The binder covers a mostly helical surface of the Retrovirus-related Pol polyprotein from transposon TNT 1-94 of Lithospermum erythrorhizon, where nonpolar side chains lie among charged ones and adjoining loops complete the site. The target sequence may represent just one domain of that protein.

The target: MGGKSLKVENFTRRNSFSLWQIKVRALLKREGFWTPLLKPAPNPEPENMAHSMLLLSLEDDIIAEVSEQDIVAELWCKLENLYMTKSLTNKLILKQRLFGLRM

The starting design, an antibody Fv: VH: QVQLQQSGDDLVKPGASVKLSCKASGYTFTDYNMDWIKQRPGQGLEWIGRIRPDNGKIYYNEIFKGKATLTVDISSSTAYIQLSSLSSEDSAVYFCARGDRRVYEDDYWGQGTSVTVSS VL: DIQMTQSPASLSASVGETVTITCRTSGDIDPFLAWYQQKQGKSPQLLVYNAEFLADGVPSRFSGSGSVTQYTLKISSLQPEDFGNYYCQHPTYSSITFGGGTKVEIK

Here is the predicted structure of the unmutated complex.
């Protein structure tokens, strides 16, 4: 299915992690690099390509935070831990500030 | 052949500490994580923590912070768990398990060490 | 933190039956879900990793499937050696969560 190209916006602190993750997963599946993320083989080239594709879909300040994850599964899990948890934590912090002022 | 040989079972008194060992062989010790898992009699599996021998990082399940201390000795390819201030709730089988960094699965498990805390 | 709910808690089945065990998660963990088997008095054994891939040496009558928040382990043509406990598991680089387990008993 060559010839159709959809851009996946980089993940930034301003956009939805969940939506970005859905889109980048779809891109990895389309390009044949989702399976190498899930089932590593002795040849690391497809796994390294998946890592590169994932890394290049991040804004620079996010890359800096996850630069030590050189295995694509580590990078994927680290992003989830940081940005699903951070988003939830930020919501809880904002709620505490708002309710603390009113309570 | 990958093997994780755990130390022998222990009978201990409340308030004491115990240190359990897990000796790895058949692979490069620093290439894999080591997980520790608790199982009380007739109950499910409970993750205690993970240690990365390659960089010394330790991740604890929050409920085991202060109870468990994970260490490794790279030269002997051995992982350790120390359990402190033992009570009857600590009576369980303790497993070590080798964790694959690429898929995070525990592919090889030790035989388990039974710790019994008797009052 | 991700909560893992296994169902059923137990089931009884005869040799030759097909059984299905379900694991539901409180958040999207796709694809990081594993299945373990533990026979009485033994250490757990990895069956399935990343939702659908069989570990080495696992018979093909075991299969994993699922996505997002719902995952299934299927045991086709149950054998006598398949009776025991089954656990789903969600791993990350920094944490592991196990499901509560499913006991598979002989009918």
């Amino acid at each position: 299915m060559g010839g159709k190209s959809l851009k996946v916006e980089n993940f930034t602190r301003r956009n939805s992690f969940s939506l970005w993750q859905i889109k980048v997963r779809a891109l990895l599946k389309r390009e044949g690099f989702w399976t190498p993320l899930l089932k590593p083989a002795p040849n690391p080239e497809p796994e390294n390509m998946a890592h590169s594709m994932l890394l290049l879909s991040l804004e620079d300040d996010i890359i800096a935070e996850v630069s030590e994850q050189d295995i694509v599964a580590e990078l994927w899990c680290k992003l989830e831990n940081l940005y699903m948890t951070k988003s939830l934590t930020n919501k809880l912090i904002l709620k505490q500030r708002l309710f603390g002022l009113r309570m | 052949q990958v093997q994780l040989q755990q130390s022998g079972d222990d009978l201990v008194k409340p308030g004491a500490s115990v240190k359990l060992s897990c000796k790895a062989s058949g692979y490069t010790f620093t290439d894999y994580n080591m997980d520790w898992i608790k199982q009380r009699p007739g109950q499910g599996l409970e993750w205690i923590g993970r240690i990365r021998p390659d960089n010394g990082k330790i991740y604890y399940n929050e409920i085991f912070k202060g109870k468990a201390t994970l260490t490794v000795d790279i030269s002997s390819s051995t992982a350790y768990i120390q359990l402190s201030s033992l009570s009857s709730e600590d009576s369980a089988v303790y497993f070590c398990a080798r964790g694959d960094r690429r898929v995070y699965e525990d592919d090889y498990w030790g035989q388990g060490t039974s710790v019994t805390v008797s009052s | 933190d991700i909560q893992m709910t296994q169902s059923p808690a137990s089931l009884s089945a005869s040799v030759g039956e097909t059984v299905t065990i379900t694991c539901r998660t409180s958040g999207d963990i796709d694809p990081f879900l594993a299945w373990y088997q533990q026979k009485q008095g033994k250490s757990p054994q990895l069956l399935v990793y990343n939702a659908e891939f069989l570990a080495d040496g696992v018979p093909s009558r075991f299969s994993g499937s699922g996505s997002v928040t719902q995952y299934t382990l299927k045991i086709s043509s149950l054998q006598p050696e398949d009776f025991g406990n089954y656990y789903c598991q969600h791993p990350t680089y920094s944490s592991i969560t196990f499901g509560g387990g499913t006991k598979v008993e002989i009918k």

Every structure and binding effect described here is computed, not measured. Residues are numbered sequentially along each chain. Binder residues are marked heavy or light, and all others belong to the target. Each candidate is made from the best design so far and compared with it.

What happens with heavy R101W + R102S, in CDR-H3? The candidate is predicted to bind far more weakly. Both arginines originally lie against I71. Heavy R101 also forms a salt bridge with E74, while heavy R102 pairs with E47, rests on P40 and hydrogen-bonds to the A41 backbone. The mutant has no reliable pose. Losing positive charge beside these glutamates is a likely cause, though the two mutations cannot be judged separately.

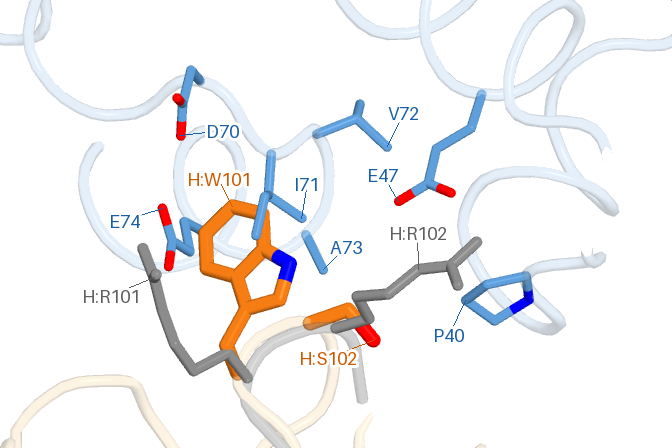
Heavy R101W + R102S laid onto the earlier pose near E47, I71 and E74, with old side chains gray, new ones orange and target residues blue. These views use one predicted model apiece and draw its polar contacts as dashes; only those that persist from model to model count as bonds in the text.

How does light Y93S, in CDR-L3, fare? It underperforms in silico. The tyrosine lies along C77, K78 and N81 and hydrogen-bonds to K78 and N81. Serine keeps a hydroxyl but probably lacks the reach and surface to cover this stretch of helix, and the complex cannot be placed with confidence.

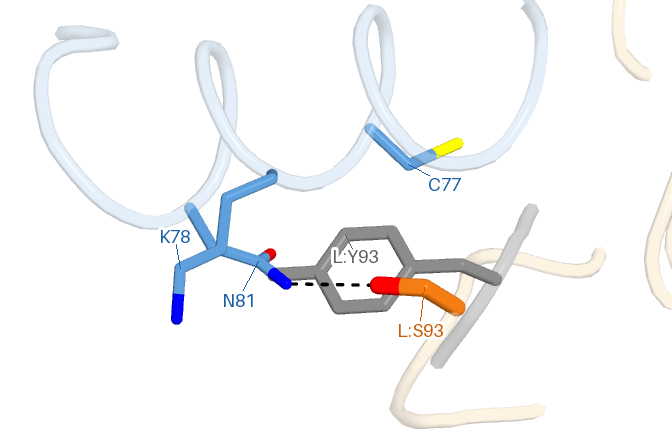
Light Y93S with target C77, K78 and N81.

What does light N50Y do in CDR-L2? It comes out far behind in the prediction. The asparagine sits against L38 and hydrogen-bonds to its backbone. No dependable pose emerges with tyrosine, whose ring may be too bulky where a short amide could meet the main chain.

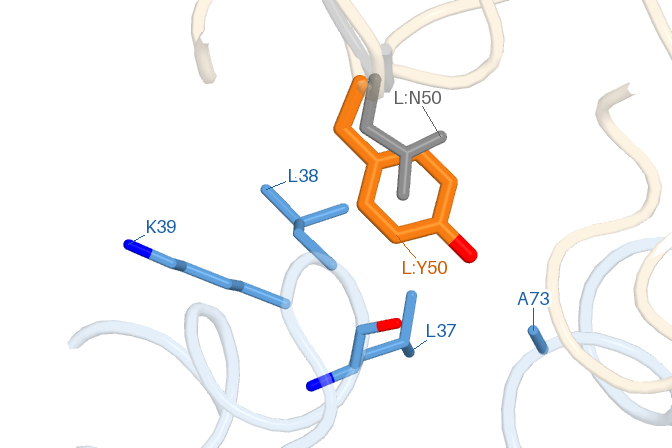
Light N50Y laid onto the earlier pose near L37, L38 and K39.

What is the effect of light F53L, also in CDR-L2? Predicted binding is much weaker. The phenylalanine rests on L38 and K39, and the leucine variant has no trustworthy pose. Leucine is nonpolar too, so the flat shape of the ring may matter.

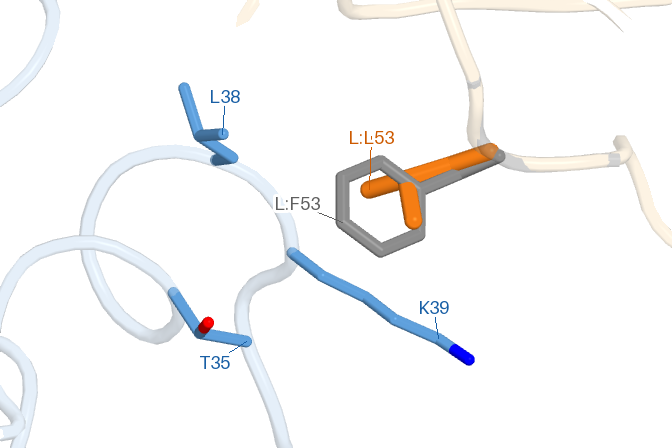
Light F53L laid onto the earlier pose near T35, L38 and K39.

And light F53V? This candidate underperforms by a wide margin in silico, with its placement unresolved. Valine is shorter than leucine and branches near the backbone, so it presumably cannot span L38 and K39 as the ring does.

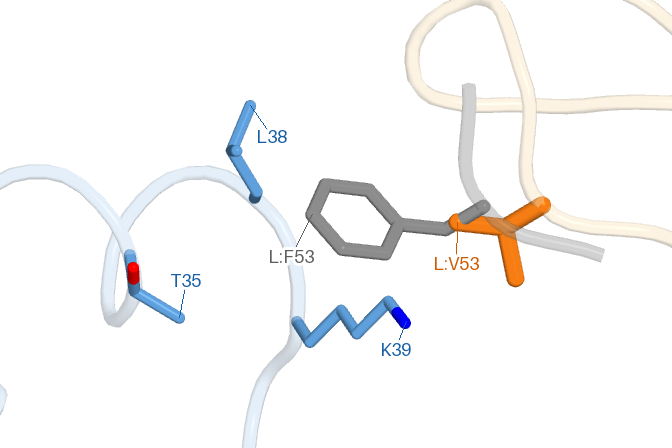
Light F53V with target T35, L38 and K39.

How does light F32I + F53I compare? It falls far behind in the prediction. Light F32, in CDR-L1, normally nestles against L37, W76 and C77, a nonpolar patch well suited to an aromatic ring. With both rings replaced, no reliable pose is found. Other mutations at light 53 are costly alone, so the share due to light F32I is unknown.

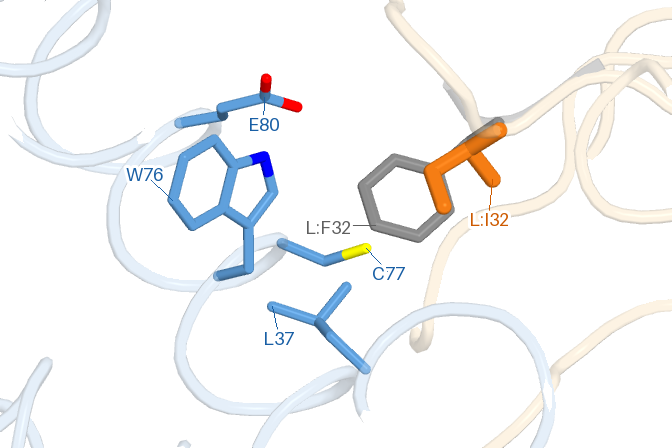
Light F32I laid onto the earlier pose near L37, W76 and C77.

What comes of light P31V + F32L, in CDR-L1? The pair is predicted to bind much more weakly, and its pose is uncertain. The proline ordinarily contacts W34 and L38, next to the patch under light F32. The mutations remove both a backbone constraint and an aromatic face, and either could spoil the fit.

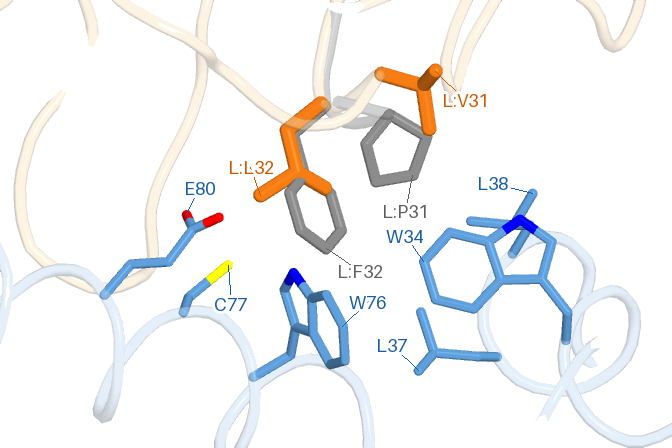
Light P31V + F32L laid onto the earlier pose near W34, L37, L38 and W76.

Where does heavy R52Y + R102Y land? It comes out far behind in the prediction, without a dependable pose. Heavy R52, in CDR-H2, only grazes E74, whereas heavy R102 engages P40, A41, E47 and I71. Tyrosine cannot reproduce the salt bridge to E47, which makes heavy R102Y the likelier cause, though it is not tested alone.

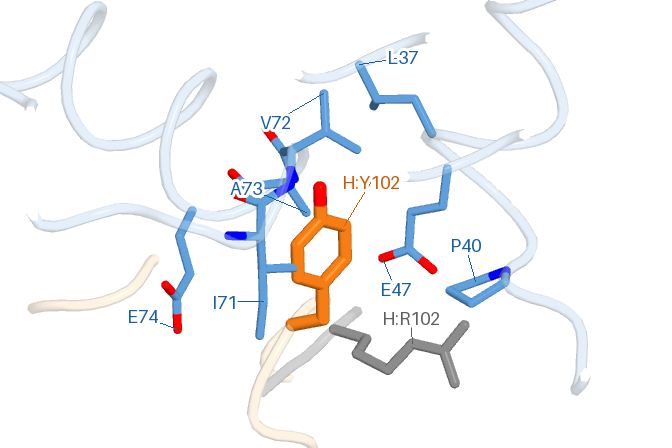
Heavy R102Y laid onto the earlier pose near P40, E47 and I71.

What about light D30S, in CDR-L1? It performs about the same in silico and is not kept. The aspartate lies against R25 and hydrogen-bonds to it through the binder's backbone, while serine only brushes it. This contact appears to contribute little.

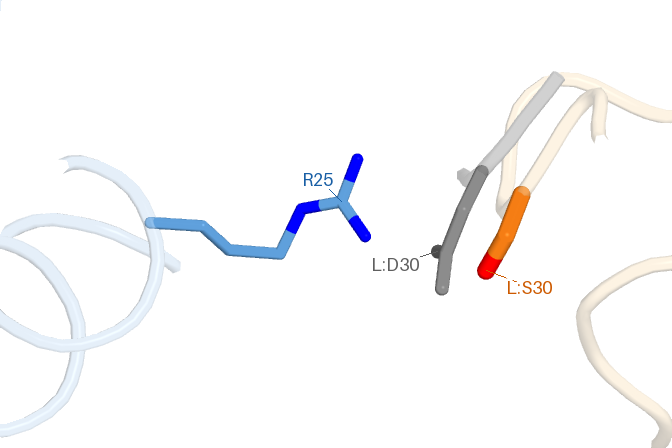
Light D30S with target R25.

How does light D30F + Y93E do? It is predicted to bind more weakly. Light F30 lies on R25 and W34, its backbone hydrogen-bonding to R25 and W76. Elsewhere, light D28 pairs with R25 and light I2 reaches M84. Light E93, however, only skims Q69, C77 and K78. Losing the tyrosine's coverage plausibly outweighs the gains, in line with light Y93S.

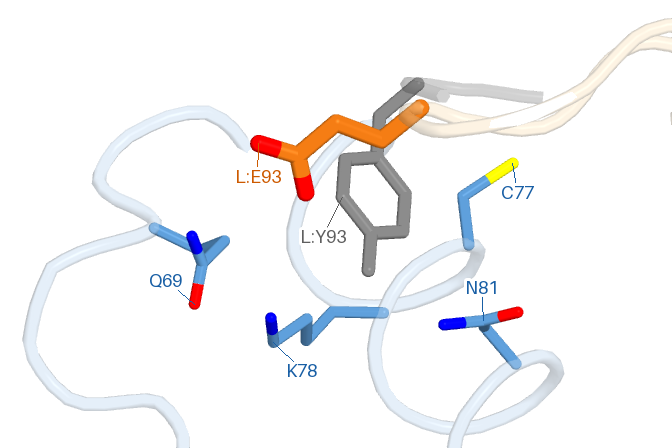
Light Y93E with target Q69, C77, K78 and N81.

What does light F53W bring? It underperforms heavily in silico and yields no reliable pose. Aromatic character alone is apparently not enough against L38 and K39. Taken with the smaller replacements, this suggests a site fitted to the size and shape of phenylalanine.

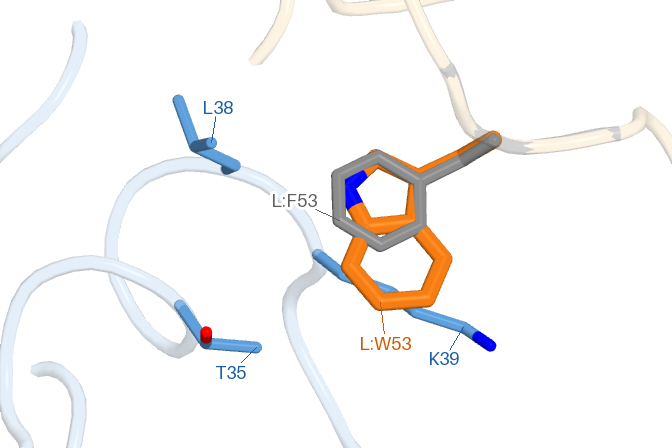
Light F53W laid onto the earlier pose near T35, L38 and K39.

What is the result of heavy Y104F, in CDR-H3? It outperforms in silico and becomes the best design so far. The ring meets A73, E74 and C77 both before and after. The tyrosine hydroxyl had no hydrogen-bond partner on the target, so removing it may spare the cost of burying a polar group. The gain comes even though light D30 loses its backbone hydrogen bond to R25 and light Y93 its bond to K78.

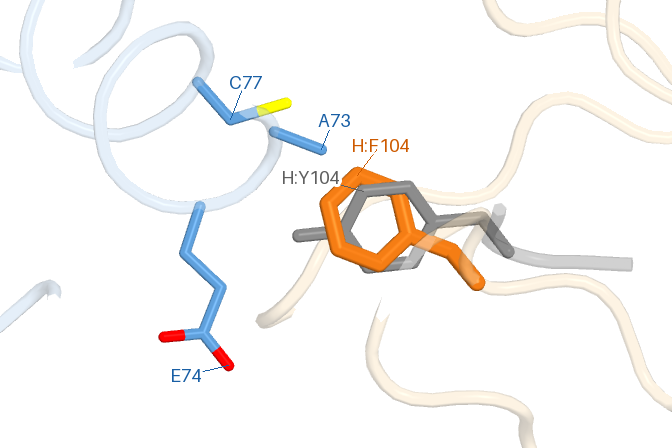
Heavy Y104F with target A73, E74 and C77.

How does heavy V103I + light I29V compare? It is predicted to bind more tightly, and both mutations are carried forward. Heavy 103, in CDR-H3, rests on P40 either way, and isoleucine may fill that nonpolar contact better. Light 29, in CDR-L1, has no lasting target contact in either form, and a salt bridge from light D30 to R25 is lost. Neither mutation can be credited individually.

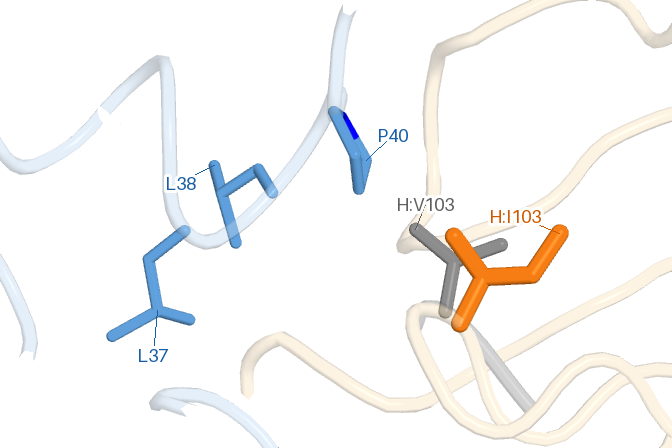
Heavy V103I with target L37, L38 and P40.

What follows from heavy E105Q, in CDR-H3? It comes out ahead in the prediction and joins the best design so far. Neither side chain steadily touches the target, so the effect is presumably indirect, perhaps from removing a negative charge near an acidic surface. Heavy R52 gains a salt bridge with E74, light F32 reaches L38, and light D30 recovers its backbone bond to R25. Meanwhile, heavy R101 loses a salt bridge with D70, heavy R102 its bond to A41, and heavy F104 its contact with A73.

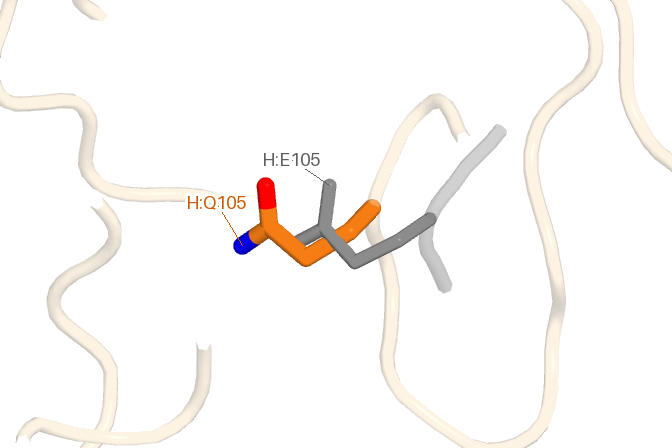
Heavy E105Q, with no target residue near enough to be drawn.

How does light P31W fare? It underperforms in silico. Proline fits against W34 and L38, whereas the much larger tryptophan makes no lasting target contact. Light D30 trades its bond to R25 for one to W76 and ends up near the like-charged E80. Although heavy R102 regains A41, the compact proline seems to position CDR-L1 better.

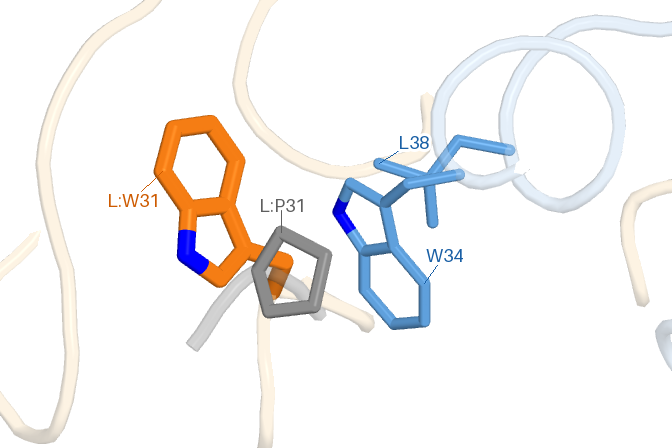
Light P31W with target W34 and L38.

What happens with heavy R52N + light F53E? The candidate is predicted to bind more weakly. Asparagine gives up the salt bridge from heavy 52 to E74. Light E53 forms one with K39 but abandons T35 and L38, which the ring covers in the best design so far. Light F32 also leaves L38. The new charge pair apparently does not repay the combined losses.

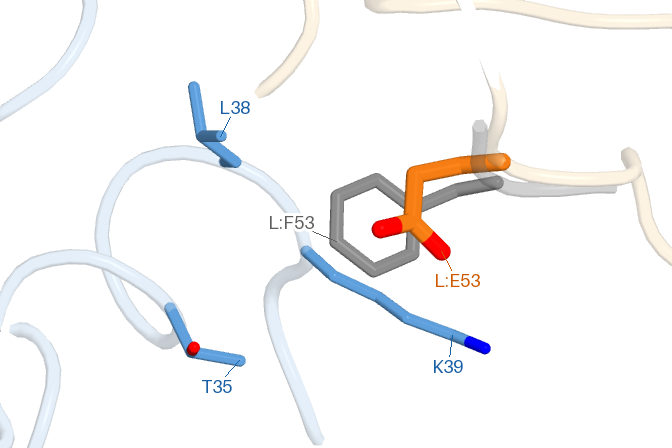
Light F53E, from the double mutant, with target T35, L38 and K39.

What does light Y93N do? It comes out behind in the prediction. The tyrosine now spans E74, C77, K78 and N81 and hydrogen-bonds to Q69. Asparagine keeps that bond, still touches C77 and K78, and adds bonds to the E74 and K78 backbones. But it misses N81, and the binder shifts, parting heavy R52 from E74. Extra hydrogen bonds seem a poor substitute for the ring's broad surface.

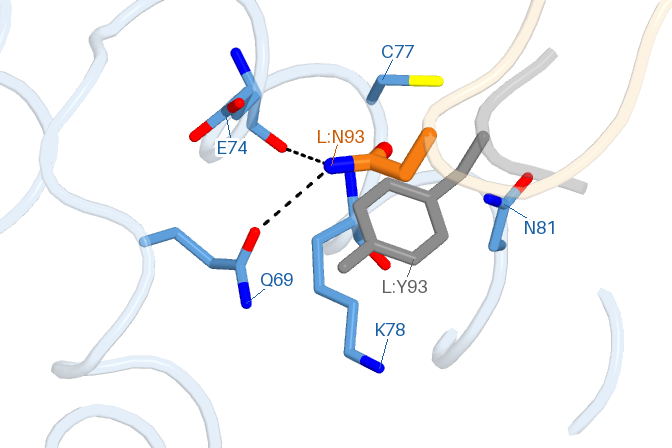
Light Y93N with target Q69, E74, C77, K78 and N81.

And light F53E by itself? Predicted binding is far weaker. Glutamate again pairs with K39 while leaving T35 and L38, and light P31 loses W34. Heavy R52 parts from E74, although CDR-H3 regains D70, A41 and A73. This mutation alone is therefore costly, probably through lost nonpolar packing. The contacts do not explain why adding heavy R52N gave a milder loss.

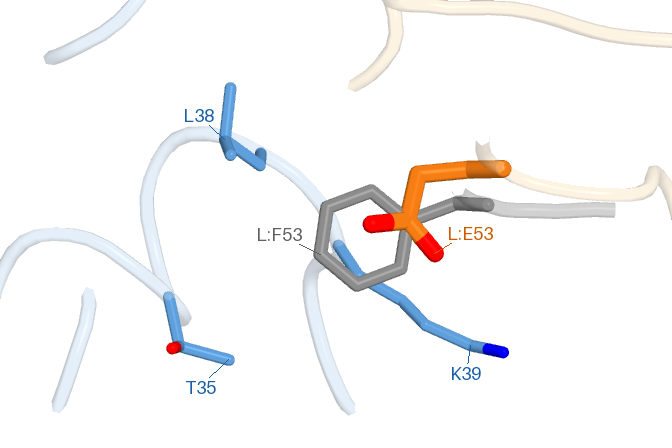
Light F53E alone with target T35, L38 and K39.

The best design overall carries heavy V103I + Y104F + E105Q and light I29V. It is predicted to bind far more tightly than the starting design, with a confidently modelled interface.

Its sequence: VH: QVQLQQSGDDLVKPGASVKLSCKASGYTFTDYNMDWIKQRPGQGLEWIGRIRPDNGKIYYNEIFKGKATLTVDISSSTAYIQLSSLSSEDSAVYFCARGDRRIFQDDYWGQGTSVTVSS VL: DIQMTQSPASLSASVGETVTITCRTSGDVDPFLAWYQQKQGKSPQLLVYNAEFLADGVPSRFSGSGSVTQYTLKISSLQPEDFGNYYCQHPTYSSITFGGGTKVEIK

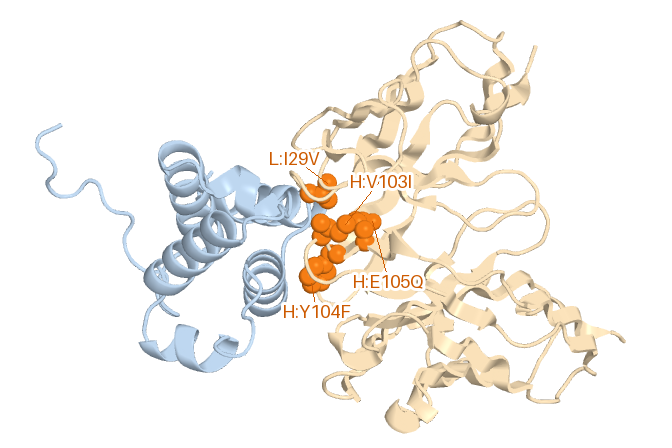
The whole final complex, with the target pale blue, the binder pale orange and the side chains that differ from the start as orange spheres.

For this target, the predictions favor closely fitted rings: phenylalanine at light 53 over T35, L38 and K39, tyrosine at light 93 along E74 to N81, and phenylalanine at heavy 104 against E74 and C77. They also favor proline at light 31 beside W34 and a short amide at light 50 for the L38 backbone. Light F32 against W76, and arginines at heavy 52, 101 and 102 facing E74 and E47, look worth keeping, though they were changed only in pairs.

The modelled gains come from conservative changes: dropping the hydroxyl at heavy 104, neutralizing heavy 105, and combining heavy I103 with light V29. Light 30 tolerates serine. The predictions disfavor resizing light 53, shortening light 93, adding bulk at light 31 or 50, and trading broad ring contacts for a salt bridge or extra hydrogen bonds.